# A Two-Helix Minibinder Against the Histidine Kinase TmoS: Interface Mutations and Their Predicted Effects

The target was TmoS, a sensor histidine kinase from an Anaerolineae bacterium, represented by a sequence that may be only one of its domains. Histidine kinases help bacteria sense and respond to their surroundings. All structures and outcomes below were computed, with binding judged from a model's own view of the interface; nothing was measured.

Target sequence: MAKILIIEDADELRDMMTTLVERMGYEVIVAADGLEGVKMAKSDQPDLIILDLMMPVASGDLTLGYIRSTEGMKDIPVVVVSAHPSARAIAEKLEAYCIEKPFGFPELKKLIDRILQPQVEE

Starting binder sequence: MPDPIDRILERMLEILMRIMYAVKRQMNEAAAQGDEEAVDRLYRFMDRLWRIYARVALEYLRRQRRD

Modelled complex:
């Protein structure tokens, strides 16, 4: 079972995302901030990281930058979640996927499945 | 027979989503005009809306998973 790390500081968002991703059939581990998230990525080696760039925006960018520059976690797929118009460019620069707020549950599921279960043909 | 509370929560989610898409459109327009202050203001407003959406969605999801 693939393990997904959710990095999100808002309790409600973290709980909603956990519920949604667990219903997709994945194991979920959670972090409330970038520092905790990096520690868990290193120790638990998740198969995918979902990272909210909101609040503070610079903190989310720094977390992703640190992940990409750190041996042992630099290749973990990351999905960046943000409403900001610049999020796609930031994600592209740091080799991450992007999903823009607002999004529906089917959109998130489709992206996660494509990244982790690339049995979707042609 | 659908629970009236579930219908209310579904309606709230629909309304919130429509509002958030409208805010997203305004944010994209502001960005195209180079209005960074408006983008920042709308981004923070979107964050507040998304948190409200999450609270409603979580309540709805928990009610649906009582099997």
């Amino acid at each position: 079972m693939a393990k997904i790390l959710i990095i999100e500081d808002a309790d409600e968002l973290r709980d909603m995302m956990t519920t949604l991703v667990e219903r997709m059939g994945y194991e979920v581990i959670v972090a409330a901030d970038g520092l905790e998230g990096v520690k868990m990525a290193k120790s638990d080696q998740p198969d995918l990281i979902i990272l909210d760039l909101m609040m503070p925006v610079a903190s989310g960018d720094l977390t992703l930058g640190y992940i990409r520059s750190t041996e042992g976690m630099k290749d973990i797929p990351v999905v960046v979640v943000s409403a900001h118009p610049s999020a796609r460019a930031i994600a592209e620069k740091l080799e991450a996927y992007c999903i823009e707020k607002p999004f529906g549950f089917p959109e998130l599921k489709k992206l996660i499945d494509r990244i982790l279960q690339p049995q979707v043909e042609e | 027979m659908p629970d009236p509370i579930d219908r209310i929560l579904e309606r709230m989610l629909e309304i919130l989503m429509r509002i958030m898409y409208a805010v997203k459109r305004q944010m994209n327009e502001a960005a195209a005009q180079g209005d960074e202050e408006a983008v920042d203001r709308l981004y923070r407003f979107m964050d507040r809306l998304w948190r409200i959406y999450a609270r409603v969605a979580l309540e709805y999801l928990r009610r649906q998973r009582r099997d």

The target site combined a helical face (Glu12, Leu13, Asp15, Met16, Thr19, Leu20 and Arg23) with nearby loops. One loop contributed Met54 and Met55, another Ala83, His84 and Pro85, and a third Lys101, Pro102 and Phe103, beside the strand residue Glu100. The surface was thus largely hydrophobic, with charges at its margins.

The binder was a 67-residue minibinder that met this site with two helices. In the starting model, helix 1 lay along Pro102, Glu100 and Pro85. Helix 2 placed Trp50 between the helical face and the Pro102 loop, with Ala54, Leu58 and Leu61 further along the target helix. Each mutant below was compared with the parent, meaning the best design at that point.

## 1. Met17→Leu and Asp47→Phe

The Met17→Leu and Asp47→Phe changes, made together, seemed to hurt predicted binding, and the starting design remained the parent. Binder Met17, on helix 1, had packed against target Pro102, whereas Leu17 only grazed it. On helix 2, both Asp47 and its replacement Phe47 touched target Met54, so the added aromatic ring brought no new partner. Binder Met27 also lost its contact with target Ala83. The weaker contacts on helix 1 may have contributed, but the two mutations were not separated.

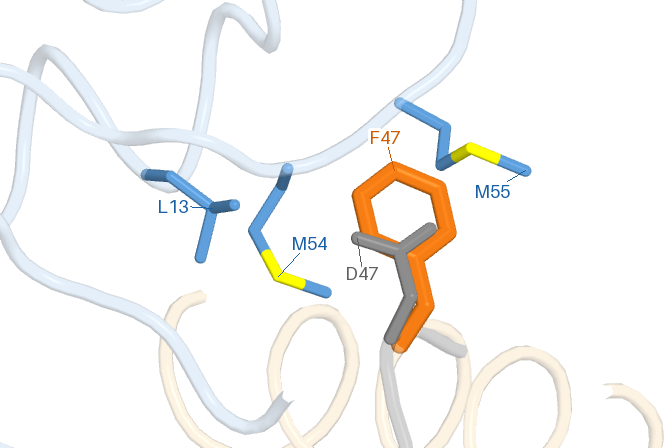
Close-up of Asp47→Phe with target residues Leu13, Met54 and Met55; the old side chain is gray, the new one orange and the target's residues blue. Throughout, dashed lines are the polar contacts of just the one model drawn; the description keeps to bonds found in a majority of the models.

## 2. Asn28→His and Ala31→Tyr

Asn28→His and Ala31→Tyr together made predicted binding stronger, and this mutant became the new parent. Both residues sat on helix 1. Asn28 had made only slight contact with target Pro85; His28 packed against it and hydrogen-bonded to target Glu100. Ala31 had touched Pro85, and Tyr31 covered both Pro85 and Ser86. Binder Val39 lost its contact with Pro85, and Asp47 its contact with Met54. The larger side chains probably gave helix 1 a fuller grip on the loop, though the share due to each is unknown.

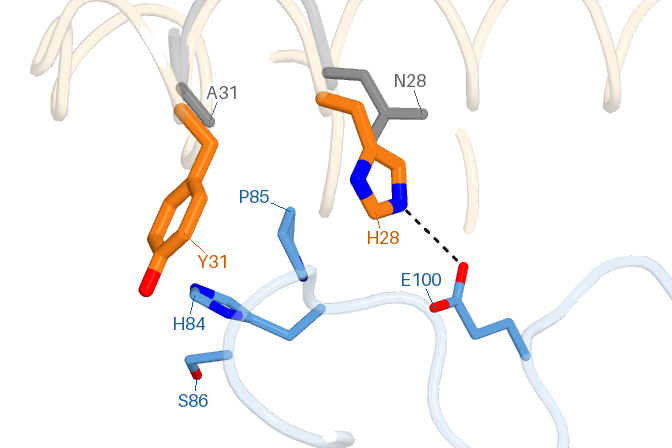
Close-up of Ala31→Tyr and Asn28→His with target residues His84, Pro85, Ser86 and Glu100.

## 3. Met20→Leu and Leu58→Asp

Change: Met20→Leu with Leu58→Asp. Predicted effect on the binder's hold on the target: looser, so the parent was retained. On helix 1, Leu20 kept Met20's contact with target Pro102. On helix 2, Leu58 had packed on target Glu12, Asp15 and Met16. Asp58 lost Glu12 and gained a hydrogen bond to Thr19, but its negative charge lay close to that of target Asp15. That repulsion is a plausible reason for the loss, although Met20→Leu was present too.

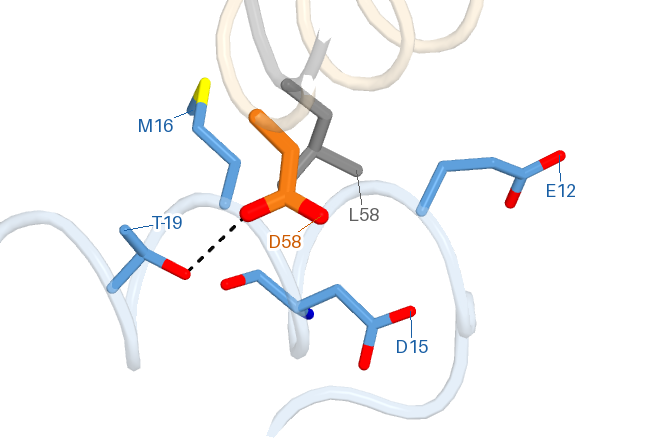
Close-up of Leu58→Asp with target residues Glu12, Asp15, Met16 and Thr19.

## 4. Trp50→Arg and Arg55→Asp

In the event of Trp50→Arg plus Arg55→Asp, affinity for the target would probably decrease, and by a large margin; the parent was kept. In the parent, binder Trp50 packed on target Leu13, Met16, Lys101, Pro102 and Phe103, while Arg55 lay against target Glu12. With both helix 2 residues replaced, the model no longer settled on a dependable placement for the binder, so there were no new contacts to interpret. The likely problem was charge: a positive side chain replaced an aromatic one in a mostly hydrophobic pocket, and an acid replaced the base beside Glu12.

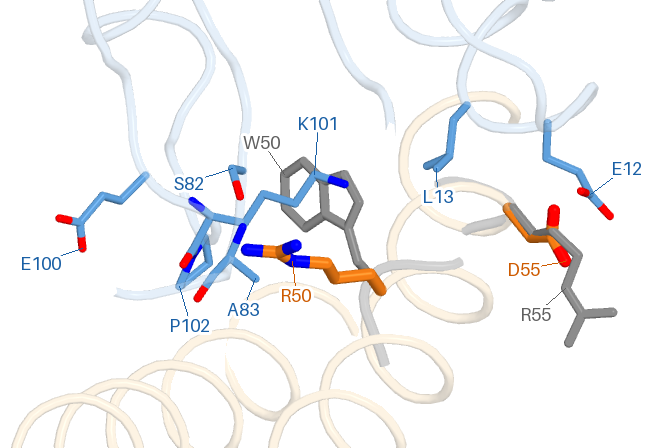
Close-up of Trp50→Arg and Arg55→Asp, with the variant laid onto the earlier design's pose, and target residues Glu12, Leu13, Ser82, Ala83, Glu100, Lys101 and Pro102.

## 5. Tyr43→Lys and Ala54→Leu

The Tyr43→Lys and Ala54→Leu changes seemed to hurt predicted binding, and the parent was unchanged. Tyr43, on helix 2, had packed on target Met54, Ala83 and His84; Lys43 kept only His84. Further along the helix, Ala54 had touched target Glu12, Leu13 and Met16, whereas Leu54 touched Met16 and Phe105. Binder Trp50, Tyr53 and Ala57 all lost contact with Met16, while Asp47 gained a salt bridge with target Lys101 and Arg55 reached Met16. Leucine's extra bulk may have disturbed the close fit around Ala54, but Tyr43→Lys could also have contributed.

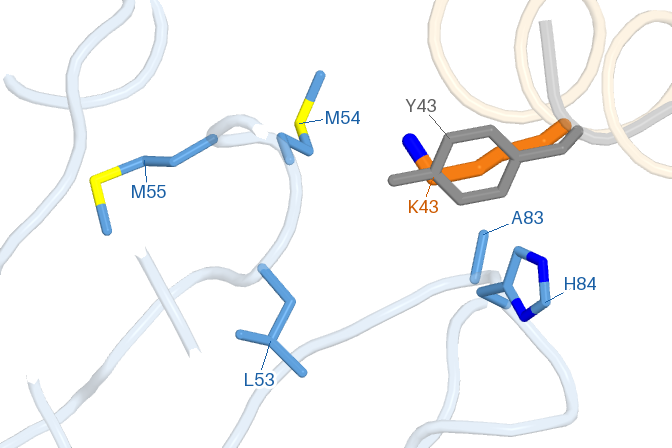
Close-up of Tyr43→Lys with target residues Leu53, Met54, Met55, Ala83 and His84.

## 6. Val39→Trp and Leu58→Ile

Val39→Trp combined with Leu58→Ile made predicted binding weaker, and the mutant was set aside. Val39, at the start of the helix 2 contacts, had touched only target His84; Trp39 reached Met55, His84 and Pro85. Ile58 kept all of Leu58's partners. Elsewhere, however, binder Met27 lost Pro85, Tyr31 lost Ser86 and Tyr43 lost His84. The large tryptophan may have gained its contacts at its neighbors' expense.

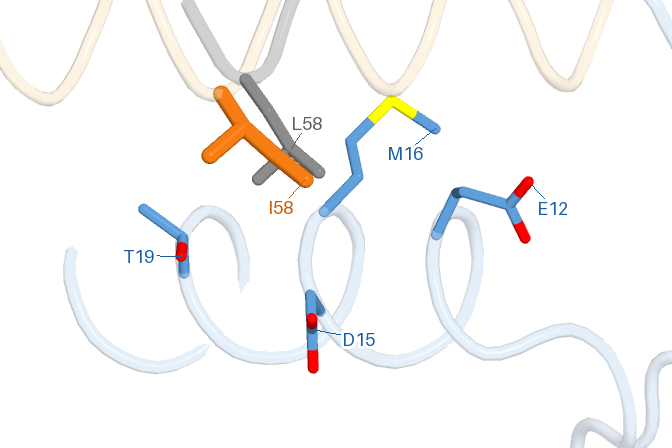
Close-up of Leu58→Ile with target residues Glu12, Asp15, Met16 and Thr19.

## 7. Trp50→Tyr and Leu58→Met

Change: Trp50→Tyr with Leu58→Met. Predicted effect on the binder's hold on the target: looser, leaving the parent in place. Tyr50 preserved most of Trp50's contacts but lost target Phe103. Met58 exchanged Leu58's contact with target Glu12 for one with Thr19, and binder Arg51 gained target Ala10. Tyrosine's smaller ring system may have filled the pocket less completely, although the change at position 58 could also have mattered.

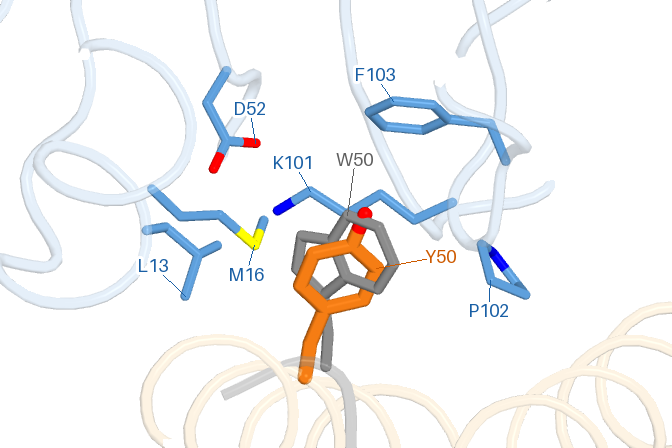
Close-up of Trp50→Tyr with target residues Leu13, Met16, Asp52, Lys101, Pro102 and Phe103.

## 8. Tyr43→Glu and Met46→Tyr

In the event of Tyr43→Glu and Met46→Tyr, affinity for the target would probably decrease markedly, so the parent stood. Both mutations were on helix 2. Glu43 kept target Met54 and His84 but lost Ala83. Met46 had packed on Ala83 and Pro102; Tyr46 kept Ala83, exchanged Pro102 for Lys101 and hydrogen-bonded to the Lys101 backbone. On helix 1, His28 lost its hydrogen bond to target Glu100, and Tyr31 lost Ser86. A charged glutamate in place of an aromatic ring among largely hydrophobic neighbors is one likely cause, but the pair cannot be separated.

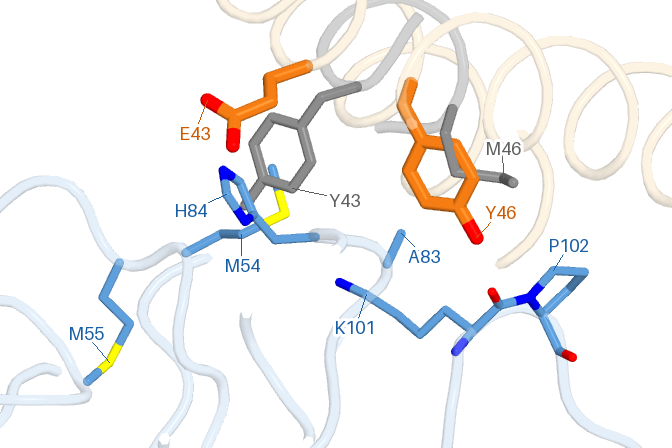
Close-up of Tyr43→Glu and Met46→Tyr with target residues Met54, Met55, Ala83, His84, Lys101 and Pro102.

## 9. Met20→Ser and Ala54→Leu

The Met20→Ser and Ala54→Leu changes seemed to hurt predicted binding, and neither was carried forward. Ser20 still touched target Pro102 from helix 1. On helix 2, Leu54 again lost target Glu12 and Leu13 while gaining Phe105. Binder Trp50 lost both Leu13 and Met16, and Tyr53 lost Met16, despite new contacts from Leu58 to Thr19 and Leu20. As in the earlier Ala54→Leu mutant, the larger side chain probably disrupted its neighbors' packing.

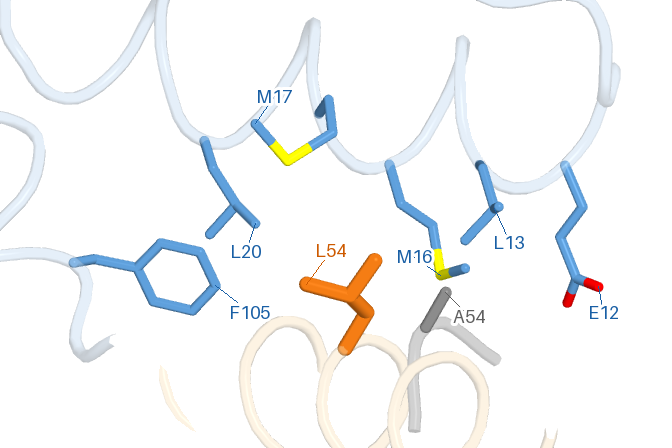
Close-up of Ala54→Leu with target residues Glu12, Leu13, Met16, Met17, Leu20 and Phe105.

## 10. Tyr21→Trp and Leu58→Val

Tyr21→Trp with Leu58→Val made predicted binding no different, and the parent was retained. On helix 1, both Tyr21 and Trp21 packed on target Pro102. On helix 2, Val58 kept Leu58's contacts with target Asp15 and Met16 but lost Glu12. Both mutations preserved the general character of the side chain, aromatic in one case and aliphatic in the other, which may explain the small effect.

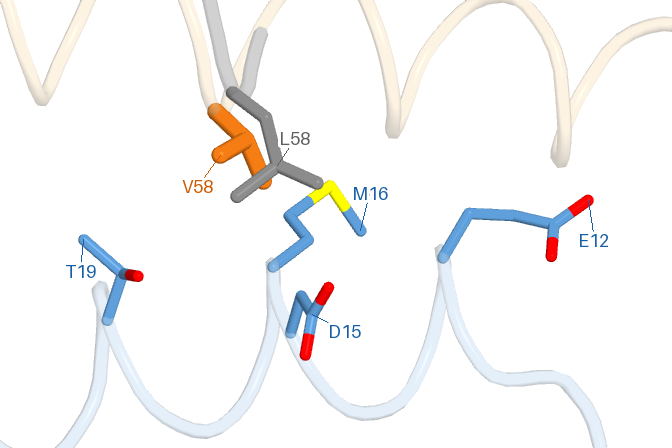
Close-up of Leu58→Val with target residues Glu12, Asp15, Met16 and Thr19.

## 11. Lys24→Ser and Gln64→Leu

Change: Lys24→Ser with Gln64→Leu. Predicted effect on the binder's hold on the target: neither tighter nor looser, and the parent remained. Lys24, on helix 1, had packed on target Glu100 and Pro102 and formed a salt bridge with Glu100. Ser24 made only faint contact there, while binder His28 newly packed on Glu100. At the far end of helix 2, residue 64 hardly met target Arg23 in either form. The contribution from His28 may have offset the lost salt bridge.

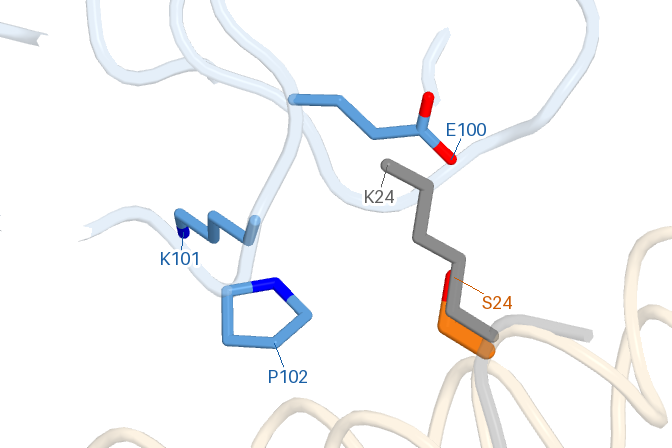
Close-up of Lys24→Ser with target residues Glu100, Lys101 and Pro102.

## 12. Tyr43→Val and Leu61→Arg

In the event of Tyr43→Val and Leu61→Arg, affinity for the target would probably stay put; the parent was not replaced. Val43 kept target Ala83 and His84 but lost Met54. Leu61, late in helix 2, had packed on target Thr19, Leu20 and Arg23, with its backbone hydrogen-bonded to Arg23. Arg61 kept only Thr19 and brought like charge near Arg23. Binder Asp47 gained a salt bridge with target Lys101, and Met46 also reached that lysine. These gains may have balanced the losses.

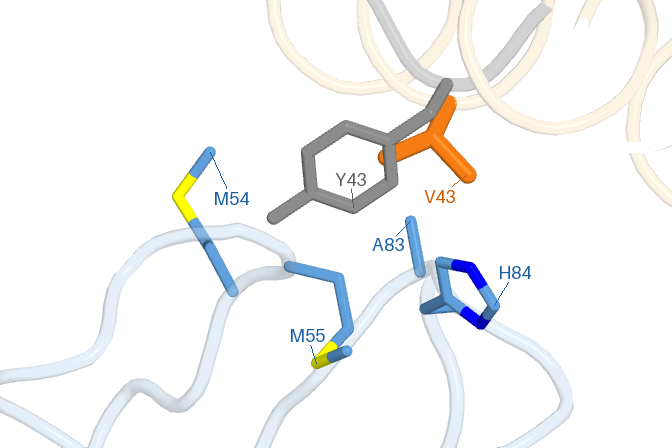
Close-up of Tyr43→Val with target residues Met54, Met55, Ala83 and His84.

## 13. Met27→Ala and Tyr31→Ala

The Met27→Ala and Tyr31→Ala changes seemed to hurt predicted binding, and the parent was kept. Both shortened side chains on helix 1. Met27 had packed on target Ala83 and Pro85, and Tyr31 on Pro85 and Ser86; neither alanine held a lasting contact. Binder His28 also lost its hydrogen bond to Glu100, although Tyr21 gained one to the Pro102 backbone. The lost side-chain bulk probably left this loop poorly covered.

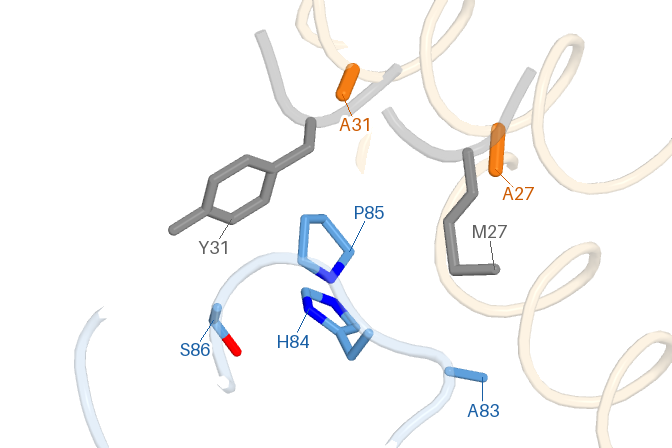
Close-up of Tyr31→Ala and Met27→Ala with target residues Ala83, His84, Pro85 and Ser86.

## 14. Met20→Ala and Leu61→Phe

Met20→Ala and Leu61→Phe together made predicted binding stronger, and the mutant became the new parent. On helix 1, Ala20 still touched target Pro102 despite its smaller size. On helix 2, Phe61 retained Leu61's packing on target Thr19, Leu20 and Arg23, though the backbone hydrogen bond to Arg23 was no longer seen. The larger aromatic side chain may have covered this patch better, but the contacts themselves do not explain the gain or show which mutation produced it.

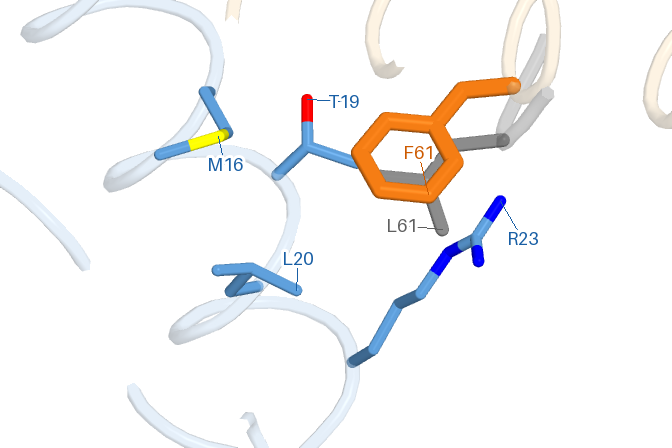
Close-up of Leu61→Phe with target residues Met16, Thr19, Leu20 and Arg23.

## 15. Tyr21→Gln and Trp50→Phe

Change: Tyr21→Gln with Trp50→Phe. Predicted effect on the binder's hold on the target: looser, so the parent was unchanged. Gln21 still packed on target Pro102, and Phe50 touched the same five target residues as Trp50: Leu13, Met16, Lys101, Pro102 and Phe103. The list of contacts therefore does not account for the loss. Both replacements removed some aromatic surface, which may have made the packing less extensive.

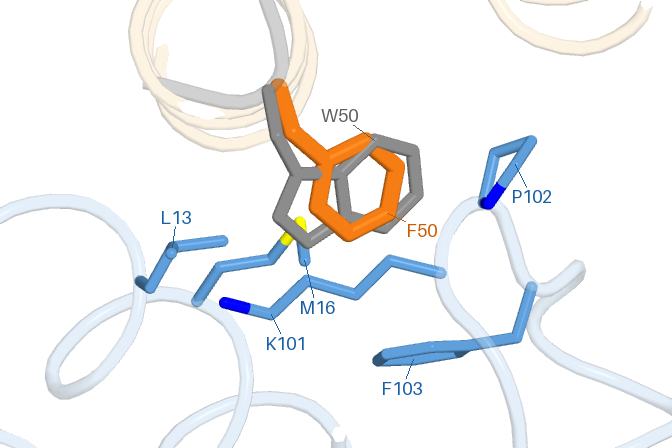
Close-up of Trp50→Phe with target residues Leu13, Met16, Lys101, Pro102 and Phe103.

## 16. Asp47→Asn and Trp50→Phe

In the event of Asp47→Asn and Trp50→Phe, affinity for the target would probably decrease, and the parent was retained. Asp47 had no lasting target contact in the parent, while Asn47 packed on target Met54. Phe50 lost Trp50's contact with Met16, and binder Arg51 lost Glu12. Phenylalanine's smaller size may again have left the pocket less well filled, although Asp47→Asn was present as well.

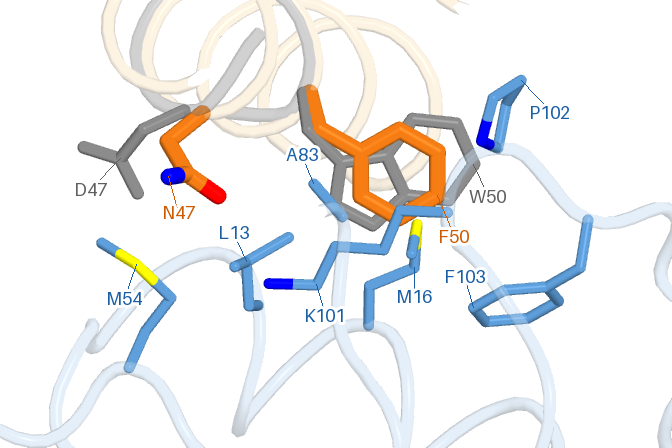
Close-up of Trp50→Phe and Asp47→Asn with target residues Leu13, Met16, Met54, Ala83, Lys101, Pro102 and Phe103.

## 17. Ala20→Glu and Tyr43→Trp

The Ala20→Glu and Tyr43→Trp changes seemed to hurt predicted binding, and the parent stayed in place. Glu20 still touched target Pro102. Tyr43 had packed on target Met54, Met55, Ala83 and His84 and hydrogen-bonded to the Met55 backbone. Trp43 kept all four packing partners and added Val57, but lost the hydrogen bond. That loss may have mattered, though the new charge at position 20 could have contributed too.

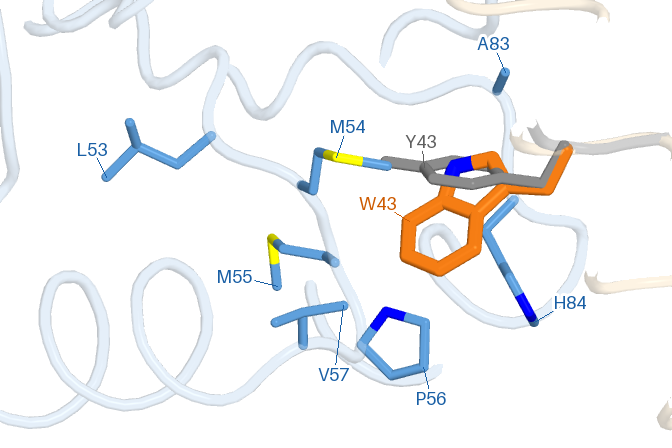
Close-up of Tyr43→Trp with target residues Leu53, Met54, Met55, Pro56, Val57, Ala83 and His84.

## Final design

The best design overall was the mutant from section 14. It carried Asn28→His, Ala31→Tyr, Met20→Ala and Leu61→Phe, and was predicted to bind better than the starting design.

Final binder sequence: MPDPIDRILERMLEILMRIAYAVKRQMHEAYAQGDEEAVDRLYRFMDRLWRIYARVALEYFRRQRRD

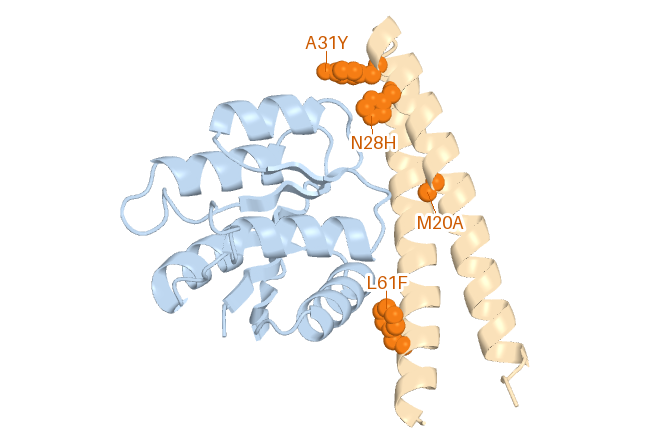
The whole final complex, with the target pale blue, the binder pale orange and the side chains that differ from the start shown as orange spheres.

## What this target wants from a binder

The predictions favored a broad aromatic side chain at binder position 50, set between target Leu13 and Met16 on one side and the Lys101–Phe103 loop on the other. Tryptophan was the best residue tried: arginine, tyrosine and phenylalanine all appeared in weaker mutants, though always with a second mutation. Position 54 favored a small residue, since both mutants with leucine there lost ground and neighboring contacts.

On helix 1, the pairing of His28 and Tyr31 suited the Glu100 and Pro85–Ser86 region, and Met27 and Tyr31 should not both be cut back to alanine. Small Ala20 and aromatic Phe61 were favored as a pair; their separate contributions remain unknown. Leu58 was best left as an aliphatic residue. Valine appeared tolerable there, while aspartate risked repulsion from target Asp15.

Tyr43 was a sound choice near Met54, Met55, Ala83 and His84. Lysine, glutamate and tryptophan all appeared in weaker mutants, but valine was tolerated alongside Leu61→Arg, so tyrosine was not strictly required. The salt bridge from Lys24 to Glu100 also seemed dispensable in the one mutant that removed it. Overall, the predictions favored well-fitted hydrophobic and aromatic packing, and advised against placing charge in the central pocket, acids beside Glu12 or Asp15, or extra bulk where the helices already fit closely.